Target, deoxyuridine 5'-triphosphate nucleotidohydrolase: MKIKLEIKRLPHGANLPFPSYASEGAAGMDVVSAEDVILQPMQRYPVKTGFAVAIPNGYEIQVRARSGLALKHGIACPNAPGTIDSDYRGEVKILLINLGSEAFEIKRGDRIAQLILASVTQAVFCEVTDLDDTQRGHNGFGSTGI

Starting minibinder, 78 residues: SEYERQLDVVIEETIQAIGRLASVAMGWAARYGAEDPTIQKIMQLAHDFHKTAKDNAGDLEVLRALLAELRATIEKYQ

This is the structural model for those sequences.
């Protein structure tokens, strides 16, 4: 099932593709950089994407590193899994850090991360004086030995 | 293959954990100031974990041991 996600293009995102799924069953959308930046070793930088989104209530966007960039070049998302909340309307930016030993060049249009639209469930507590007994009882982690 | 599937899972977990260790360094800077020497130590550890993961990307047993050490390091500093 697909959820409608409103997207606004910013001026510096002109002619860039919006995030897109590489295949019909992909969990994440590839997002591209809207700027050229050179990440020096140990430098972090919030890379501009050139767009903003309106995430529906009950959802969030998670930011994940591209495994090829991370393993090969040491490019990581320090807030992974990062989240973009449903009330955020500013430009989507991808925080990257270079943990490698060499400068890494990001060019405008490069795929830099994946965005995953995920549902969120909020709890409402109901205070009780006693909890019902279960097979696990008070044993916590795997009363069955798992 | 099953080995390759397990390898991909461990690599992904290792990559995410390295990013989390870098995030711990940023939390340390917020609490104790950007010049705290522990920050440099944590960032160097993150760099070293990445180098070891890259150098051993085909070795499931080495990566599992590395991930366990990485998770313990995160817990130590967070």
């Amino acid at each position: 099932m697909k959820i409608k996600l409103e997207i606004k293009r910013l001026p510096h995102g002109a002619n860039l593709p919006f995030p897109s799924y590489a295949s019909e069953g992909a969990a994440g959308m590839d997002v591209v950089s809207a700027e050229d930046v050179i990440l020096q070793p140990m430098q972090r930088y919030p890379v501009k994407t050139g767009f903003a989104v309106a995430i529906p209530n009950g959802y969030e966007i998670q930011v994940r590193a591209r495994s090829g960039l991370a393993l090969k070049h040491g490019i990581a998302c320090p807030n992974a899994p990062g989240t973009i909340d449903s009330d955020y309307r500013g430009e989507v930016k991808i925080l990257l850090i270079n943990l490698g030993s060499e400068a890494f060049e990001i060019k405008r249009g490069d795929r830099i991360a994946q965005l995953i639209l995920a549902s969120v469930t909020q709890a409402v507590f109901c205070e009780v004086t006693d909890l019902d007994d279960t097979q696990r009882g008070h044993n916590g982690f795997g009363s069955t030995g798992i | 293959s099953e080995y390759e599937r397990q390898l991909d899972v461990v690599i992904e977990e290792t990559i995410q954990a390295i990013g989390r260790l870098a995030s711990v360094a940023m939390g340390w800077a917020a609490r104790y100031g950007a010049e705290d020497p522990t920050i440099q130590k944590i960032m160097q550890l993150a760099h070293d974990f990445h180098k070891t993961a890259k150098d051993n990307a085909g070795d499931l047993e080495v990566l599992r041991a590395l991930l366990a050490e990485l998770r313990a390091t995160i817990e130590k500093y967070q």

The site comprised a helical stretch of the target (S67, A70, L71, K72), strand residues (M42, R44, L95, I97) and loops carrying G74, P78 and L99 to S101. In the starting binder, helix 1 laid I11 and I15 against the target helix and gathered A22, S23 and M26 around target P78. Helix 2 contributed M43, A46, H47, H50 and K54. All structures and binding outcomes here were computed, not measured.

## Design 1: H50D

Predicted affinity (H50D): a decline from the starting design. On binder helix 2, H50 had hydrogen-bonded to the backbone of target A70, L71 and G74 while resting against G74. The aspartate variant could not be placed reliably. A short, negative side chain probably suited these backbone groups poorly, since it cannot donate a hydrogen bond to a carbonyl.

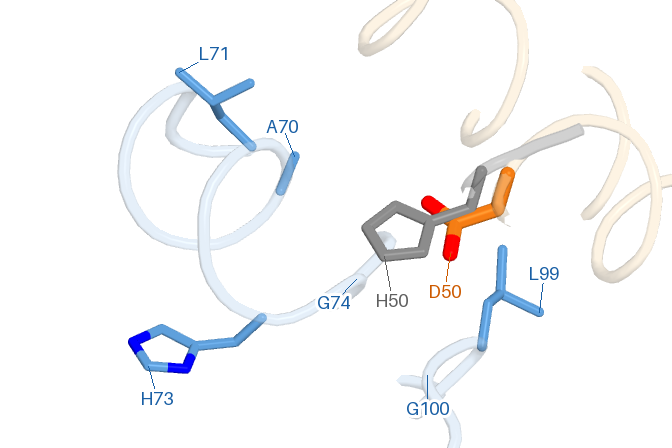
H50D, with the old side chain in gray, the new one in orange and target residues, including A70, L71 and G74, in blue. The close-ups each come from a single predicted structure, whose polar contacts are dashed; the text goes by what most predictions agree on, which may be fewer bonds.

## Design 2: I15Y

I15Y appeared detrimental to predicted binding. I15, on binder helix 1, had packed against target S67 and A70, and with tyrosine the modelled complex became uncertain. The ring may have been too large for the space between the two helices.

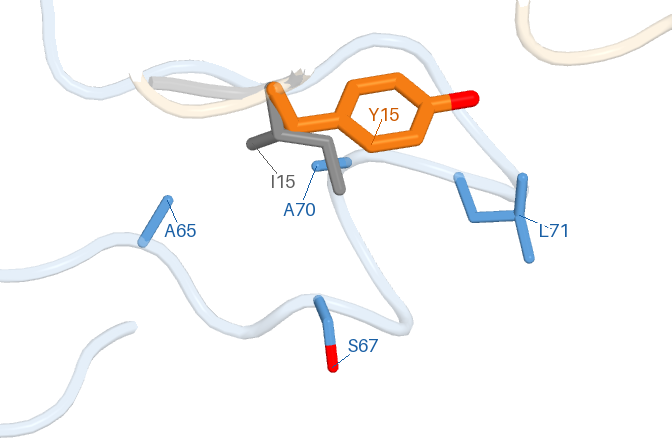
I15Y beside target A65, S67, A70 and L71.

## Design 3: I18V

Computed binding of the target after I18V remained comparable. Isoleucine and valine both only grazed target L99 from helix 1, so removing one carbon apparently cost little. The starting design stayed the current lead.

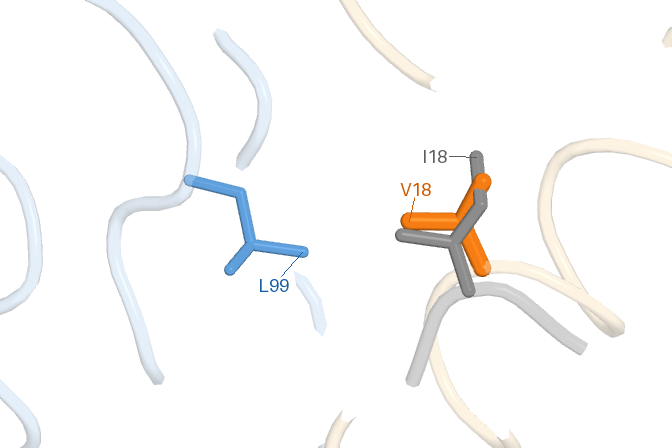
I18V and target L99.

## Design 4: M26Q

With M26Q in place, the target was predicted to be engaged less well than by the current lead. M26 had reached from binder helix 1 to target R44 and P78, whereas the variant gave no dependable binding arrangement. Glutamine is similar in length, which suggested that methionine's nonpolar character mattered.

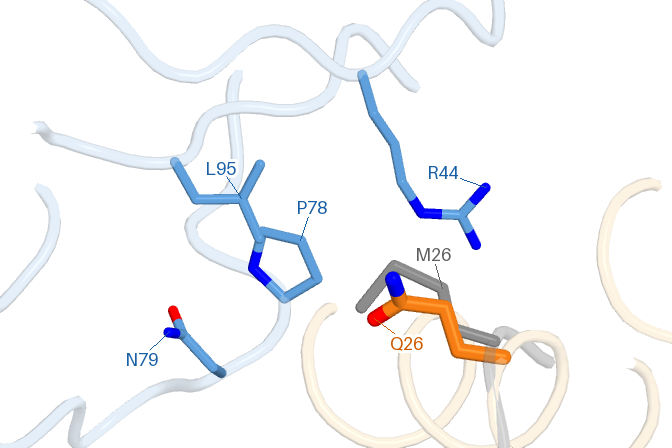
M26Q among target R44, P78, N79 and L95.

## Design 5: H47F

In the H47F variant, modelled binding was weaker than in the current lead. H47, on binder helix 2, had hydrogen-bonded to the backbone of target L99 and lain against G100 and S101. The variant's placement was uncertain, but a phenyl ring cannot make that hydrogen bond, a plausible reason for the decline.

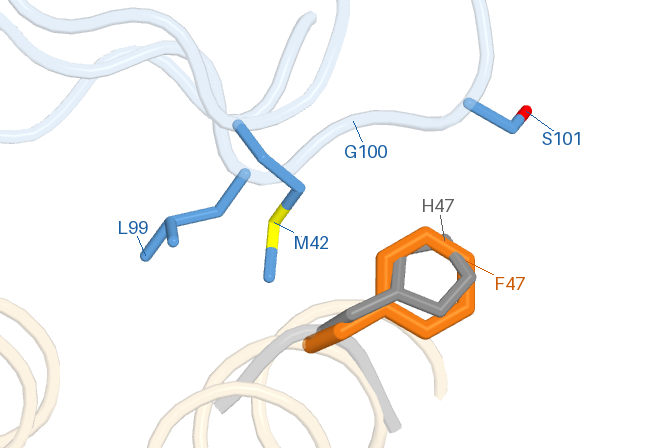
H47F with target M42, L99, G100 and S101.

## Design 6: R20A

The R20A mutant was expected to bind about as well as the current lead. Neither residue kept a steady contact with the target from this helix 1 position, consistent with the arginine being dispensable. The change was not kept.

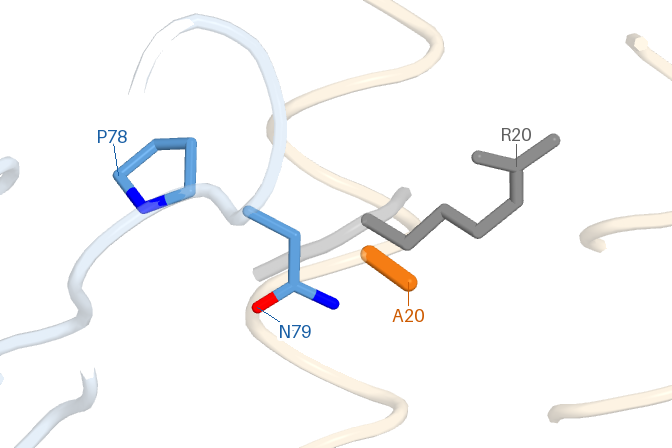
R20A, shown with target P78 and N79.

## Design 7: M43W

Predicted affinity (M43W): no real departure from the current lead. M43, on binder helix 2, had rested on target M42 and I97. Tryptophan kept both contacts and also reached target R44. The position seemed to have room for a larger hydrophobic group without rewarding it, and methionine was retained.

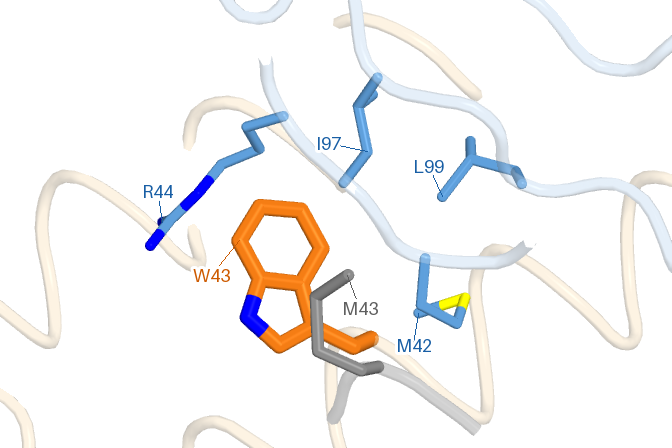
M43W with target M42, R44, I97 and L99.

## Design 8: M26K

M26K appeared severely detrimental to computed binding. Where methionine had packed against target R44 and P78, lysine yielded no trustworthy model of the complex. A positive charge beside R44 would add repulsion to the loss of nonpolar packing, which may explain why it fared worse than glutamine.

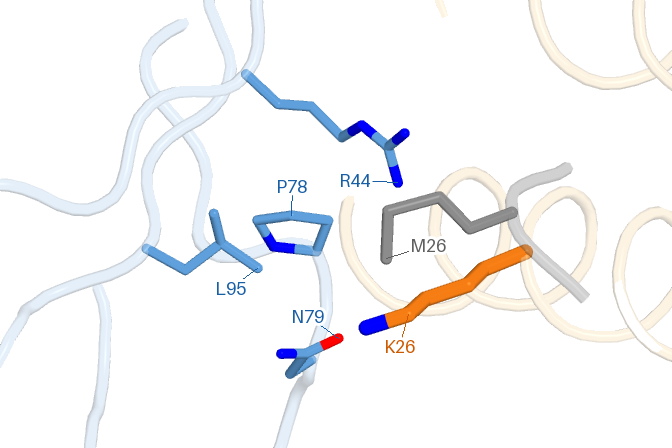
M26K among target R44, P78, N79 and L95.

## Design 9: E12Y

Predicted binding of the target after E12Y deteriorated. E12, on binder helix 1, had only brushed target S67, and the tyrosine variant could not be positioned with confidence. So light a contact did not explain the decline.

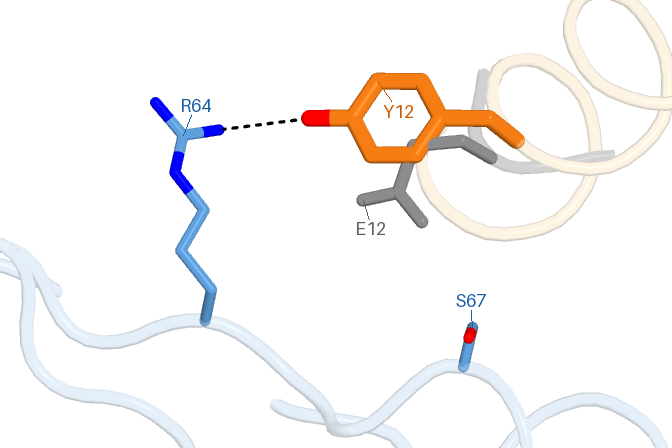
E12Y near target R64 and S67.

## Design 10: A29E

With A29E in place, the target was predicted to be engaged far better than by the current lead. A29, on binder helix 1, had made no lasting contact, while glutamate formed a salt bridge with target R44. The gain probably came from pairing the charge of an arginine that binder M26 already leaned on. This variant became the current lead.

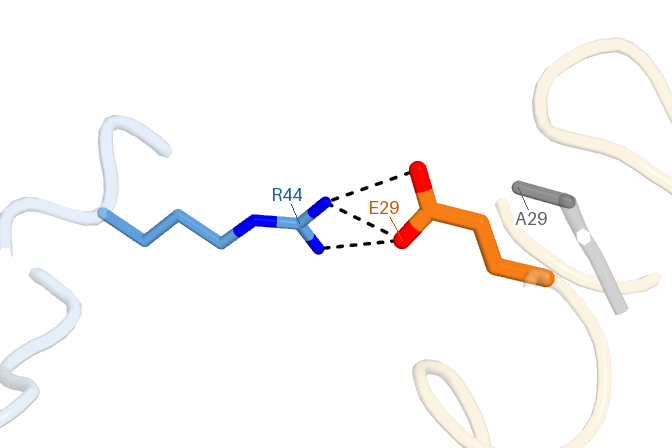
A29E and target R44.

## Design 11: M26G

In the M26G variant, computed binding was far weaker than in the current lead. In that lead, M26 packed against target R44, P78 and L95, and glycine kept only a faint touch on R44. Removing the side chain likely left this patch unfilled, and glycine may also have loosened the binder helix.

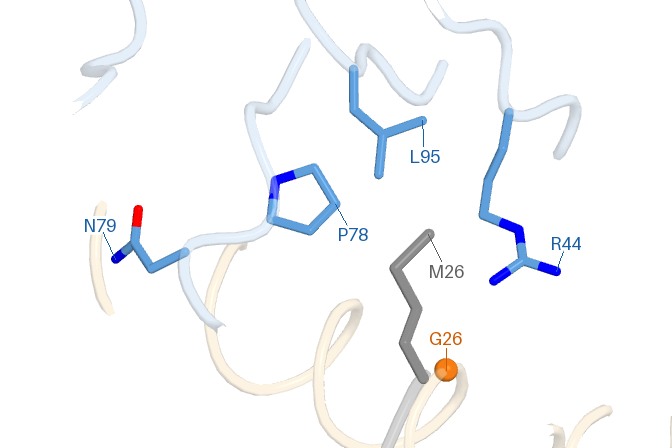
M26G among target R44, P78, N79 and L95.

## Design 12: I15V

The I15V mutant was expected to bind more tightly than the current lead. Isoleucine had contacted target S67 and A70, whereas valine sat against A70 and L71. Together with the tyrosine result, this suggested a close-fitting spot where a compact hydrophobic group settled best against the target helix. I15V was carried forward alongside A29E.

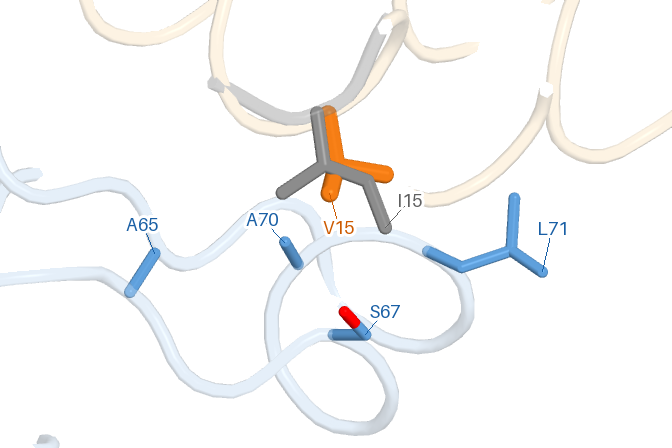
I15V beside target A65, S67, A70 and L71.

## Design 13: H50Q

Predicted affinity (H50Q): essentially level with the current lead. H50 had hydrogen-bonded to the backbone of target L71 and G74, and glutamine kept the bond to L71 and the packing against G74. Elsewhere, binder Q16 gained contact with target R64, and binder H47 lost target S101. Unlike aspartate, glutamine is neutral and can donate a hydrogen bond, which may be why it was tolerated. The lead kept histidine.

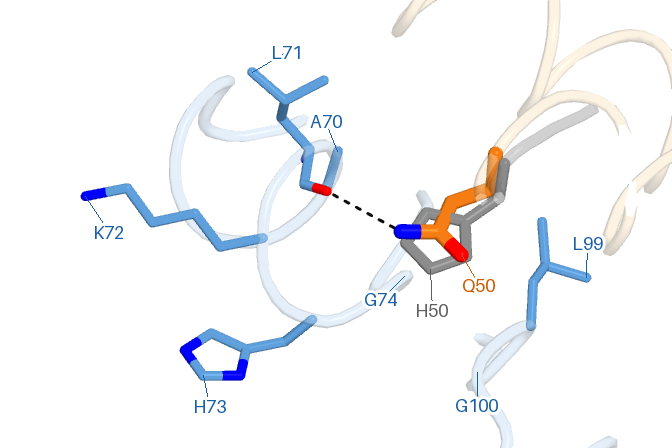
H50Q with target A70 to G74, L99 and G100.

## Design 14: A46D

A46D appeared highly detrimental to modelled binding. Both residues lay against target L99 from helix 2, and binder A22 even gained a contact with target P78, so lost contacts did not account for the drop. The likelier cost was stripping water from a carboxylate to press it against a leucine.

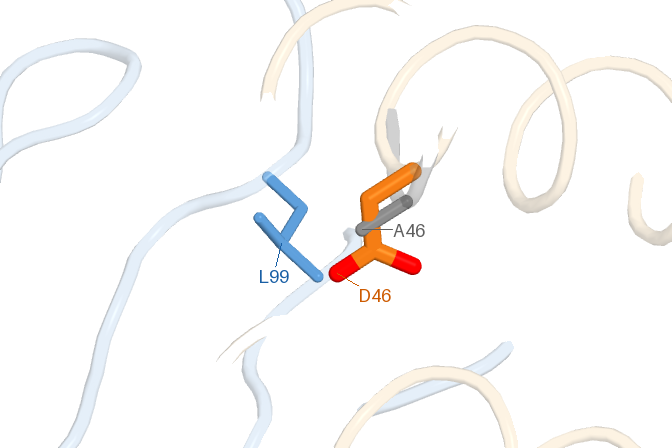
A46D and target L99.

## Design 15: E29D

Computed binding of the target after E29D deteriorated sharply. Aspartate still formed the salt bridge with target R44, but binder V15 lost its contact with target L71. One reading was that the shorter side chain reached the arginine only by shifting helix 1, at the expense of packing further along it.

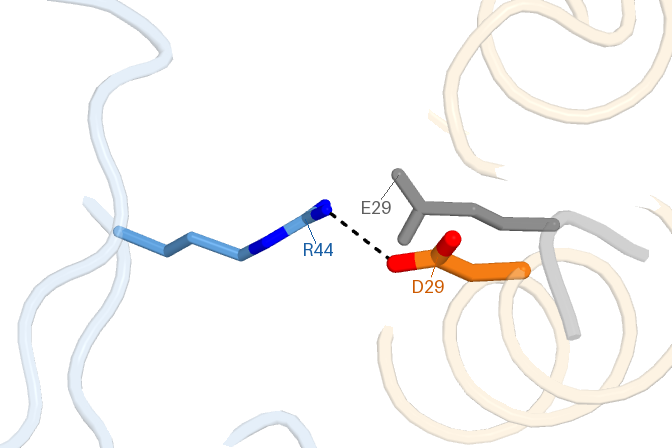
E29D and target R44.

## Design 16: K54F

With K54F in place, predicted engagement of the target was worse than in the current lead. K54, on binder helix 2, had packed against target K72 and hydrogen-bonded to its backbone. Phenylalanine touched both L71 and K72 but gave up the bond. Binder Q16 also picked up target R64, while binder H47 parted from target S101. The added packing apparently did not make up for the losses.

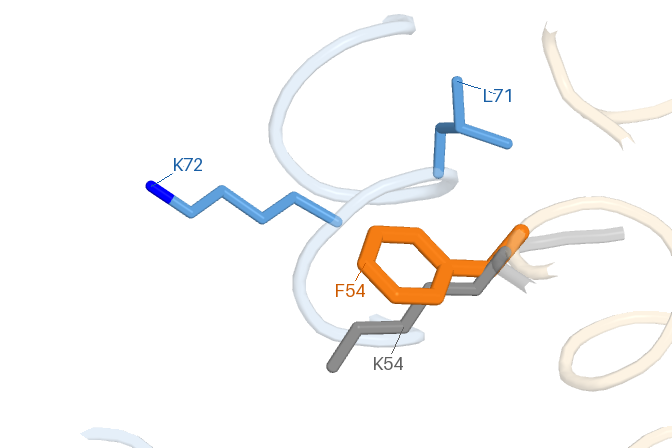
K54F beside target L71 and K72.

## Design 17: S23G

In the S23G variant, modelled binding was stronger than in the current lead. S23, on binder helix 1, had rested on target P78 and hydrogen-bonded to its backbone. Glycine only skimmed P78, and binder H47 lost a contact with target M42, so the contacts did not explain the gain. Extra room beside the target loop may have helped. The change was kept.

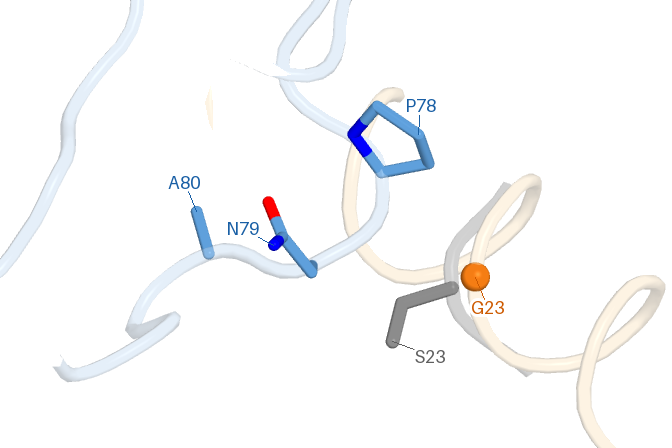
S23G with target P78, N79 and A80.

## The final design

The best design overall carried I15V, S23G and A29E, and was predicted to bind far better than the start.

Final sequence: SEYERQLDVVIEETVQAIGRLAGVAMGWEARYGAEDPTIQKIMQLAHDFHKTAKDNAGDLEVLRALLAELRATIEKYQ

Its interface was modelled with confidence. On binder helix 1, I11 met target L71, V15 lay against S67, A70 and L71, and E12 and Q16 hydrogen-bonded to target S67 and the A65 backbone, respectively. Binder A22 touched target I97 and L99, M26 covered R44, P78 and L95, and E29 paired with R44.

On helix 2, binder M43 rested on target M42 and I97, and A46 on L99. Binder H47, H50 and K54 hydrogen-bonded to the backbone of target L99, A70 and K72, respectively. Just beyond that helix, binder A57 touched target L71.

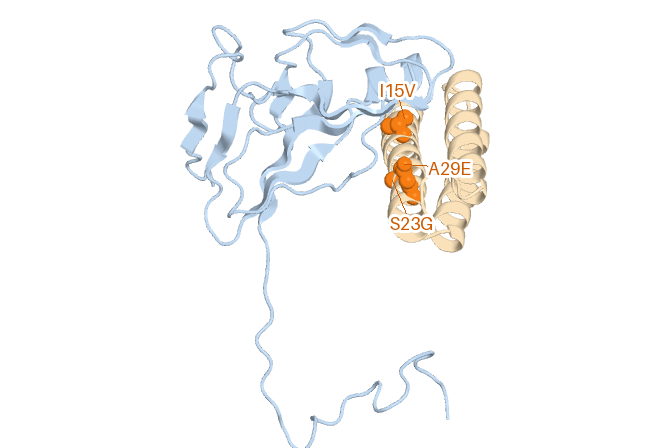
The final complex, with the target in pale blue, the binder in pale orange and the side chains that differ from the start as orange spheres.

## What this target wants

The predictions favored meeting target R44 in two ways: with methionine at binder position 26, which also covered P78 and L95, and with glutamate at 29 for a salt bridge. Glutamine at 26 was worse, and lysine or glycine far worse. At 29, length seemed to matter as well as charge, since aspartate was a poor substitute.

They also favored small residues at several contact points: valine at 15, glycine at 23 and alanine at 46. Tyrosine at 15 or 12 was disfavored, and an acid at 46, against target L99, strongly so. Position 43 accepted either methionine or tryptophan, and trimming the side chain at 18 or 20 made little difference.

Along helix 2, the predictions favored side chains able to hydrogen-bond to the target's backbone: histidine at 47, histidine or glutamine at 50, and lysine at 54. They argued against aspartate at 50, and against trading the bonds at 47 or 54 for the nonpolar bulk of phenylalanine.